# Minibinder variants against a YlbF family regulator

The target is a YlbF family regulator from Chloroflexota.

Target sequence: MIDIAENDLEITPKSIVLKSARDFTQKLTETPQYVEFIKAHIEFRGDTEAQQIQQNYQKKQAALRAVLMLNAASEEERLELLVLQEQFNKRPSVIRYINAQSDFIVVCQEIGDLLSKELGIDFAAACKTGGCCG

Starting binder: SDDLEGYSDEERENILELRRLARNEMKLLEEGPASGSDPYPPPTPEELEEHLYKMLSVVKKLKKIEEEKAKQ

This is the structural model for those sequences.
Amino acid sequence: MIDIAENDLEITPKSIVLKSARDFTQKLTETPQYVEFIKAHIEFRGDTEAQQIQQNYQKKQAALRAVLMLNAASEEERLELLVLQEQFNKRPSVIRYINAQSDFIVVCQEIGDLLSKELGIDFAAACKTGGCCG
Amino acid sequence: SDDLEGYSDEERENILELRRLARNEMKLLEEGPASGSDPYPPPTPEELEEHLYKMLSVVKKLKKIEEEKAKQ
Repeated sequence: MIDIAENDLEITPKSIVLKSARDFTQKLTETPQYVEFIKAHIEFRGDTEAQQIQQNYQKKQAALRAVLMLNAASEEERLELLVLQEQFNKRPSVIRYINAQSDFIVVCQEIGDLLSKELGIDFAAACKTGGCCG
Repeated sequence: SDDLEGYSDEERENILELRRLARNEMKLLEEGPASGSDPYPPPTPEELEEHLYKMLSVVKKLKKIEEEKAKQ
């Protein structure tokens, strides 16, 4: 039996699109970047000192929410938040997490670039550095 | 400078939707410890699949439009 509806089945986009999404997802989750992102997240969540600093930052930020939204926070209030942010960002678990996140973002951008190339349409963010992407 | 000049209204709508989806993906991944906000966990495979499904659905629509132009 010859499947003469093969071109018509290619016009049924949901099943084909879903299979492609699953294939891309499997490839993404197998990348060393995704695996590292998962591991970095586990390490970050286990760093109780980092969690305490973040909790302190969030409490301070919540207490100042109205003035921060209005860009009316005092210099001292802003400095308190910046000190907590610096202490947090110096933690090795936080550095690892930020780096892993950045590496995974690059992988996701590569997919966007491939799709832009396949379509001949620039919809990805790859050429947003001042129009020099000639 | 409208870089979408020369596209039909349907194509323009779908291209703008792709740009919106790509921008939303970056927001999901960019909010993190450097800003002092609560860092988002890595996306789950299910979240990745859903996002990719949305993007690829729009890609397929644009390809279908292009194929129909070629038949004229």

Every structure and effect described here is a computed prediction, not a measurement.

## Leu48 to Tyr and Glu49 to Phe

In the binder's second helix, Leu48 rests against target Tyr34 and Phe104, while Glu49 contacts target Ala21 and Thr25 and salt-bridges to Arg22. Per the model, this pair probably impairs recognition severely compared with the start. The variant cannot be placed reliably, so crowding and a lost charge pair are only plausible explanations.

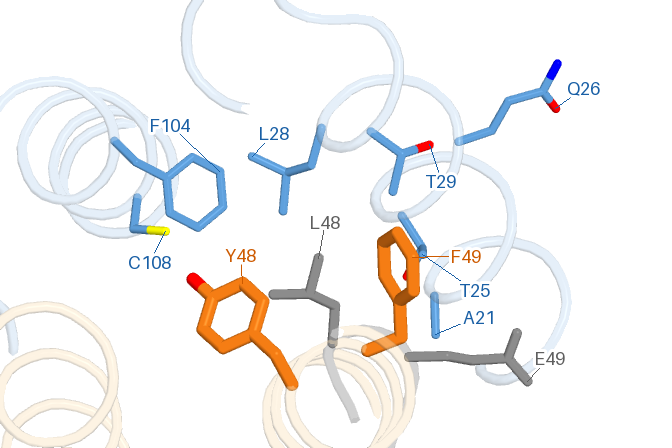
Leu48 to Tyr and Glu49 to Phe, overlaid on the earlier pose near target Thr25 and Phe104, with old side chains gray, new ones orange and target residues blue. Here and below, any dashes link polar atoms that lie close in one sampled model; the text goes by what most predictions agree on, which may be fewer bonds.

## Ala22 to His and Lys60 to Phe

Ala22, in the binder's first helix, grazes target Phe123; Lys60, in the second, touches target Pro13 and Val17. The mutations are predicted to stabilize the complex, and both enter the running best. His22 reaches target Phe123, Ala124 and Cys127, and Phe60 covers target Ile16 and Val17. Fuller packing probably helps, though neither mutation can be credited alone.

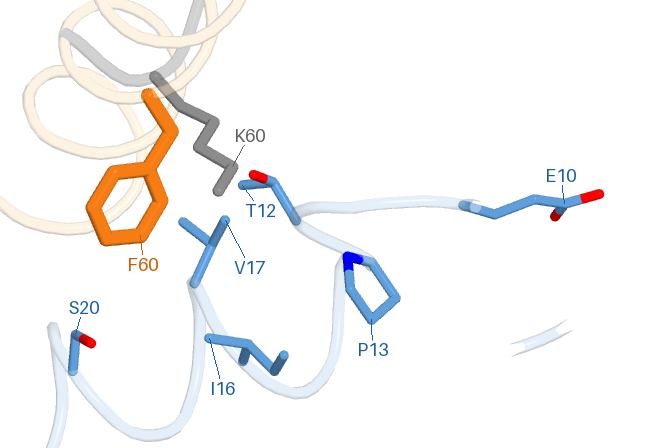
Lys60 to Phe beside target Pro13, Ile16 and Val17.

## Leu18 to Tyr and Arg23 to Ile

These first-helix residues touch target Phe123 and Cys127, respectively. Against the running best, the variant is predicted to be worse. Tyr18 keeps its partner, Ile23 has no stable one, and the binder loses contacts with target Ile121 and Asp122. The larger ring may displace neighboring residues.

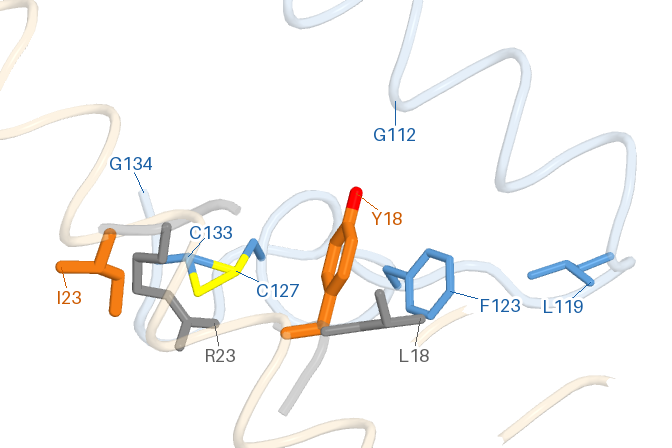
Leu18 to Tyr and Arg23 to Ile near target Phe123 and Cys127.

## Ser37 to Tyr and Phe60 to Tyr

Binder loop residue Ser37 brushes target Gln54, and Phe60 lies on target Ile16 and Val17. The model suggests recognition stays about the same, so neither mutation is kept. Tyr37 gains a backbone hydrogen bond with target Gln54 and touches Gln58, while Tyr60 meets target Pro13 and Val17. These new contacts bring no evident net benefit.

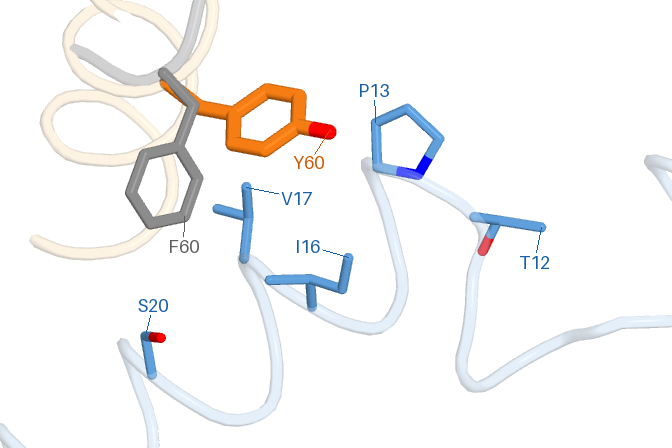
Phe60 to Tyr beside target Pro13, Ile16 and Val17.

## Arg19 to Trp and Pro42 to Phe

Binder Arg19 hydrogen-bonds to the backbone of target Asp122 and touches Phe123; the binder's loop residue Pro42 sits against target Phe37, Ile38 and His41. Predicted stability is essentially unchanged, and the running best stands. Trp19 contacts target Phe123, Cys127 and Cys132, and Phe42 adds target Tyr34. Lost packing by binder Pro39 and Pro41 may offset those gains.

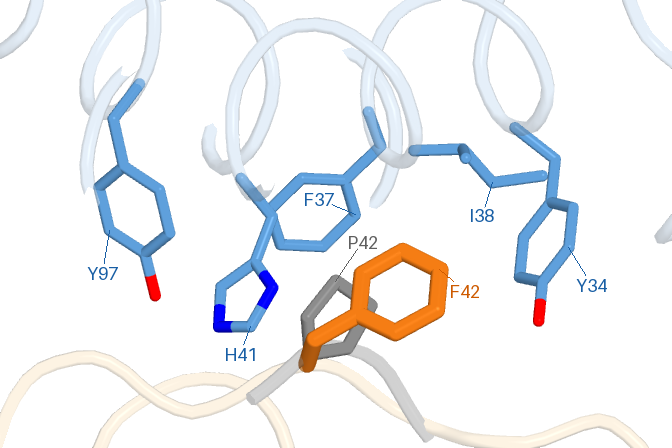
Pro42 to Phe among target Tyr34, Phe37, Ile38 and His41.

## Arg19 to Thr and Thr44 to Ile

Arg19 again starts against target Asp122 and Phe123, while Thr44 in the binder's loop hardly reaches target Tyr34. The variant is computed as equivalent to the running best and is set aside. Thr19 hydrogen-bonds to the backbone of target Phe123, and Ile44 stays peripheral. Position 19 seems to accept quite different side chains.

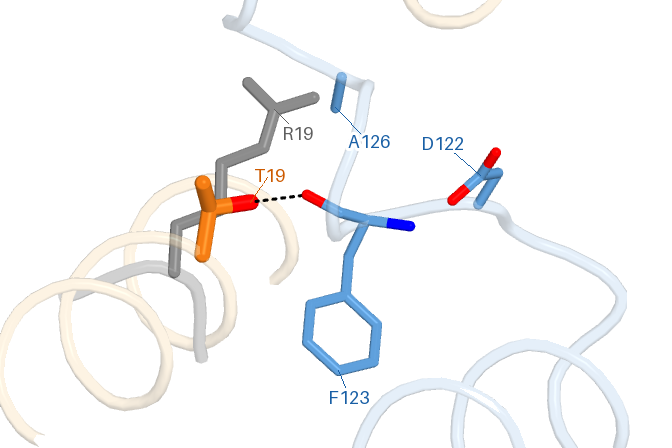
Arg19 to Thr near target Asp122 and Phe123.

## Leu18 to Ala and Lys63 to Gly

Leu18 leans on target Phe123, and Lys63 in the second helix forms a salt bridge with target Glu118. According to the model, recognition probably suffers greatly. Ala18 still touches its partner, but the salt bridge disappears and binder His22, Met26 and Leu29 lose contacts. Alanine buries less surface and glycine may loosen the helix; either could contribute.

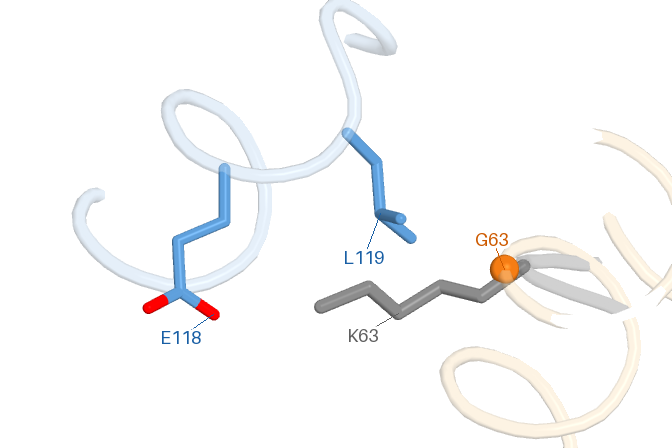
Lys63 to Gly beside target Glu118 and Leu119.

## Met26 to Gln and Glu49 to Asp

First-helix Met26 lies across target Ile105, Cys108 and Gln109, and Glu49 pairs with target Arg22. The expected outcome is a less stable complex. Gln26 trades the packing for a hydrogen bond to target Gln109, while Asp49 retains only the backbone hydrogen bond with target Thr25. Glutamine may be too polar here, and aspartate too short for the salt bridge.

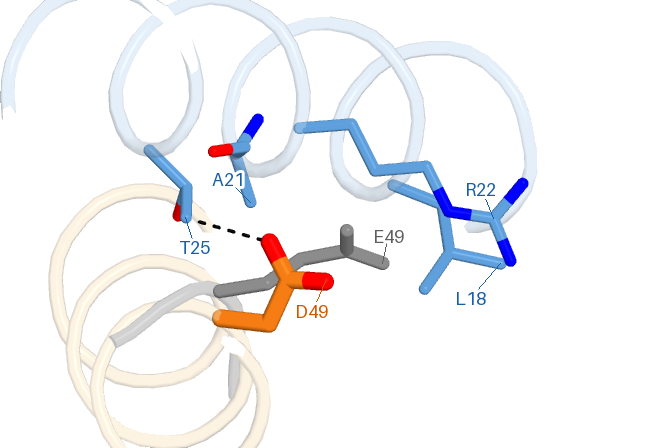
Glu49 to Asp near target Ala21, Arg22 and Thr25.

## Tyr7 to Leu and Ile15 to Val

Both residues, near the binder's N-terminus, contact target Ile121. The prediction puts this variant level with the running best, which stays. Val15 holds its contact, whereas Leu7 only skims the target, suggesting that this edge tolerates smaller hydrophobic groups.

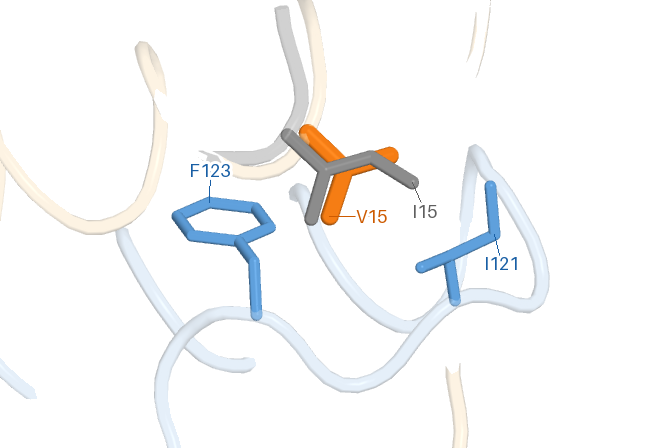
Ile15 to Val beside target Ile121 and Phe123.

## Glu30 to Ala and Pro41 to Ala

First-helix Glu30 touches target Ile105, and loop residue Pro41 touches target His41. Per the model, the pair probably enhances recognition, and both mutations are carried forward. Ala30 makes a backbone hydrogen bond with target Gln101. Ala41 itself makes little contact, but binder Asp38 now hydrogen-bonds to target His41, and binder Tyr40 engages target Phe44 and Gln54. Removing proline may let the loop settle better, although the mutations' effects cannot be separated.

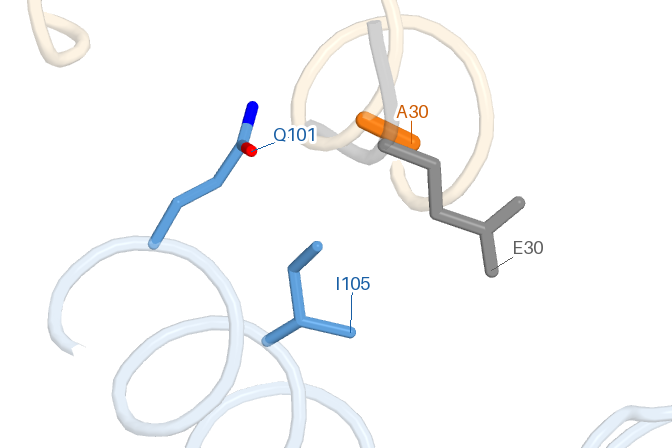
Glu30 to Ala near target Gln101 and Ile105.

## Leu29 to Lys and Glu66 to Gln

First-helix Leu29 nestles against target Phe104, Ile105 and Cys108, with a backbone hydrogen bond to Gln101. Binder Glu66 has no regular partner. The mutations destabilize the modelled complex. Lys29 loses target Cys108 and Gln101, while Gln66 hydrogen-bonds to the backbone of target Leu119. Placing a charge on a hydrophobic patch is the likely cost.

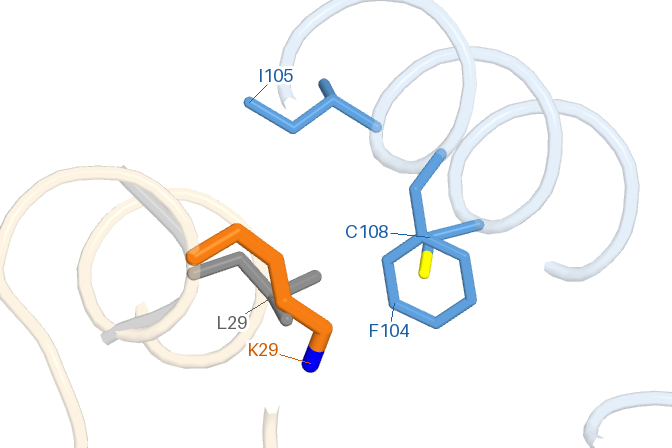
Leu29 to Lys against target Phe104, Ile105 and Cys108.

## Tyr40 to Thr and Leu52 to Asp

Loop residue Tyr40 spans target Phe44, Arg45, Gln54 and Tyr97; second-helix Leu52 touches target Ala21, Phe24 and Thr25. The variant is predicted to match the running best and is not adopted. Thr40 keeps target Phe44 and Tyr97 and hydrogen-bonds to His41, while Asp52 hydrogen-bonds to target Thr25. These polar contacts may compensate for reduced packing.

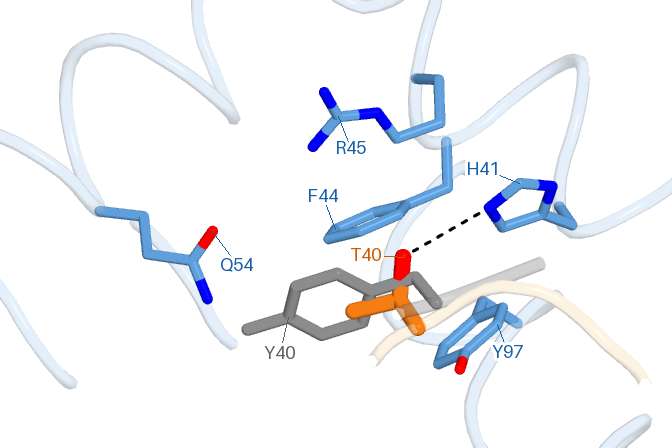
Tyr40 to Thr among target His41, Phe44, Gln54 and Tyr97.

## Leu18 to Tyr and Tyr53 to Glu

Leu18 contacts target Phe123, and second-helix Tyr53 covers the target's Lys14, Val17 and Leu18. The model indicates that recognition is probably impaired. Tyr18 retains its partner, but Glu53 reaches only target Leu18, and binder His22 loses target Phe123 and Ala124. Both lost aromatic coverage at 53 and crowding at 18 are plausible causes.

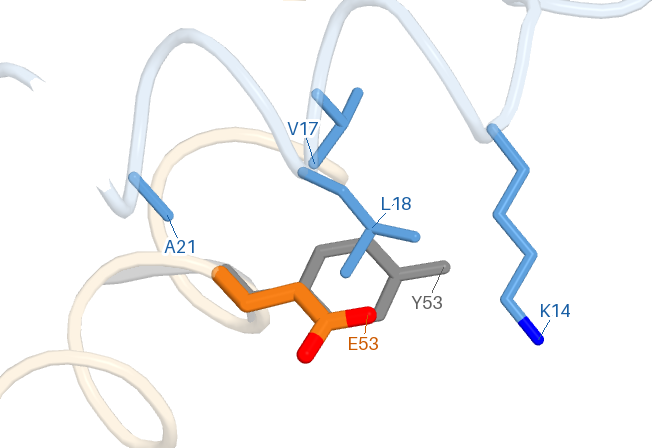
Tyr53 to Glu beside target Lys14, Val17 and Leu18.

## Leu28 to Phe and Leu29 to Ala

Binder Leu28 makes no lasting contact, whereas Leu29 occupies the target's Phe104, Ile105 and Cys108 patch. The computed result is a weaker complex. Phe28 finds no partner, and Ala29 retains only target Phe104. Together with the lysine variant, this suggests that position 29 needs both bulk and hydrophobicity.

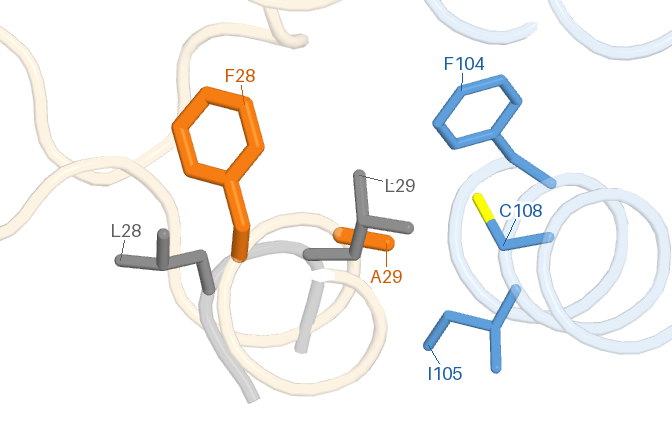
Leu28 to Phe and Leu29 to Ala near target Phe104, Ile105 and Cys108.

## Met26 to Asp and Leu62 to Phe

Met26 now rests on target Cys108 and Gln109, and second-helix Leu62 on target Leu119. Relative to the running best, the prediction is far worse. Asp26 disengages, Phe62 moves to target Ile121, and binder Tyr7, Pro43 and Leu48 lose packing. As with glutamine, polarity at 26 is a likely problem, though the larger ring at 62 may contribute.

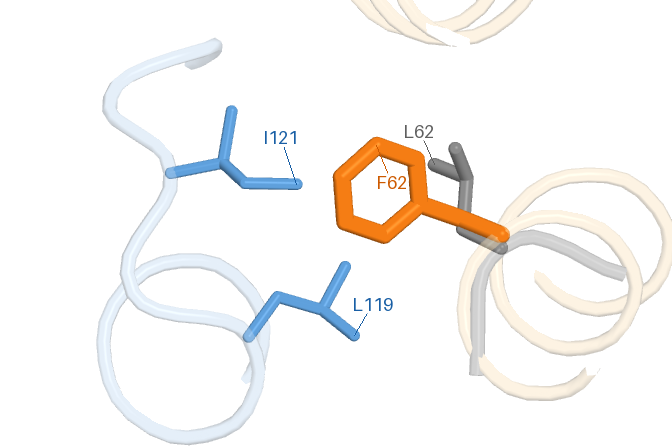
Leu62 to Phe beside target Leu119 and Ile121.

## Glu25 to Val and Lys63 to Trp

First-helix Glu25 just reaches target Cys108, and Lys63 now lies against target Leu119. Modelled recognition probably remains intact, and the running best is unchanged. Neither new side chain holds a target contact. Lysine thus seems dispensable here, hinting that the earlier Leu18 to Ala and Lys63 to Gly variant suffers from glycine's flexibility or the smaller residue at 18.

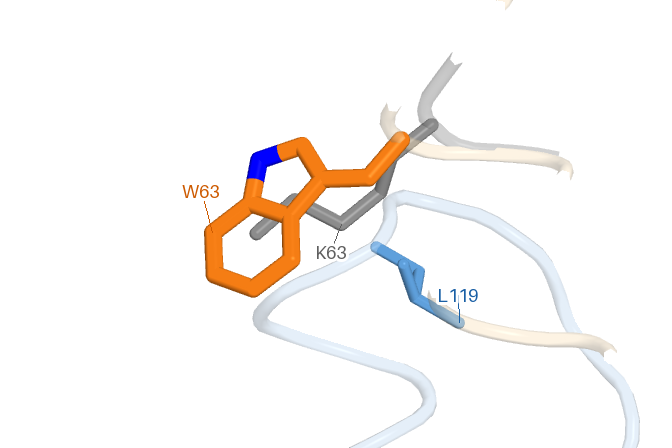
Lys63 to Trp near target Leu119.

## Pro42 to Asp and Lys61 to Leu

Pro42 fits against target Phe37, Ile38 and His41, while second-helix Lys61 has no consistent contact. The pair is predicted to destabilize the complex greatly. The binder shifts position: Asp42 bonds with target His41 and Arg45, which binder Asp38 gives up, and Leu61 meets target Val17. Since phenylalanine is tolerated at 42, the new charge is a likelier cause than the loss of proline itself.

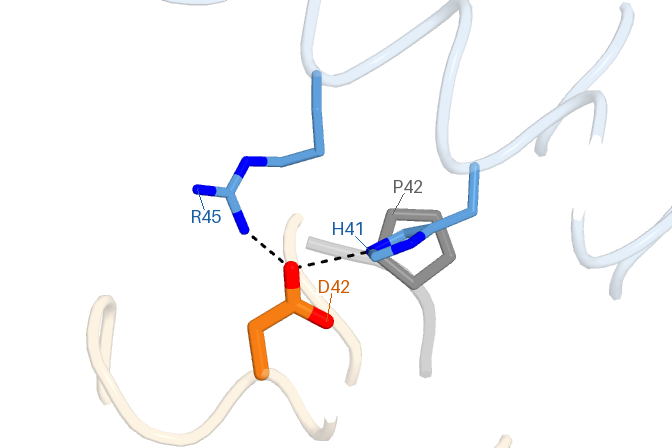
Pro42 to Asp near target His41 and Arg45, with the old binder overlaid on the new pose.

## The final design and what the target favors

The best design overall carries Ala22 to His, Glu30 to Ala, Pro41 to Ala and Lys60 to Phe. It is predicted to be far better than the start, with a confidently modelled interface.

Final sequence: SDDLEGYSDEERENILELRRLHRNEMKLLAEGPASGSDPYAPPTPEELEEHLYKMLSVVFKLKKIEEEKAKQ

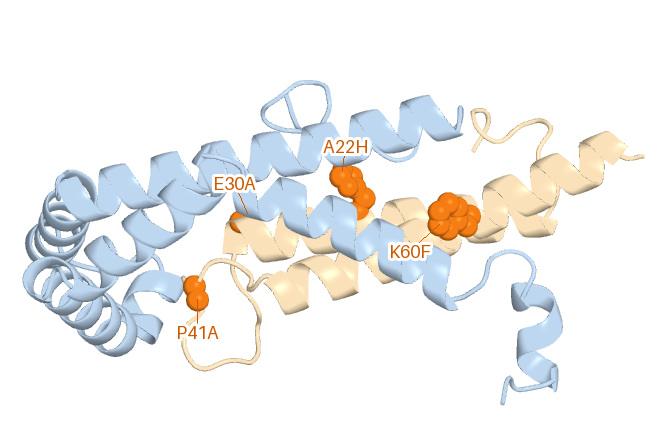
The final complex, with the target pale blue, the binder pale orange and side chains differing from the start as orange spheres.

Because every variant pairs two mutations, preferences at single positions are inferences. On the binder's first helix, the predictions favor medium-sized hydrophobic side chains: Leu18 against target Phe123, Met26 against target Cys108 and Gln109, and Leu29 on the patch around target Phe104. His22 is favored jointly with Phe60, and Ala30 jointly with Ala41.

In the binder's loop, they favor a nonpolar residue at 42 for target Phe37 and Ile38, with binder Asp38 supplying polar contacts to target His41 and Arg45. On the second helix, they support keeping Leu48, a glutamate at 49 to reach target Arg22, and aromatic residues at 53 and 60 over target Val17.

Binder positions 7, 15, 19, 25, 37, 40, 44 and 52 tolerate the substitutions tried. The predictions argue against polar residues at 26, charge at 29, 42 or 53, alanine at 18 or 29, tyrosine at 18, paired aromatics at 48 and 49, and glycine within the helix at 63.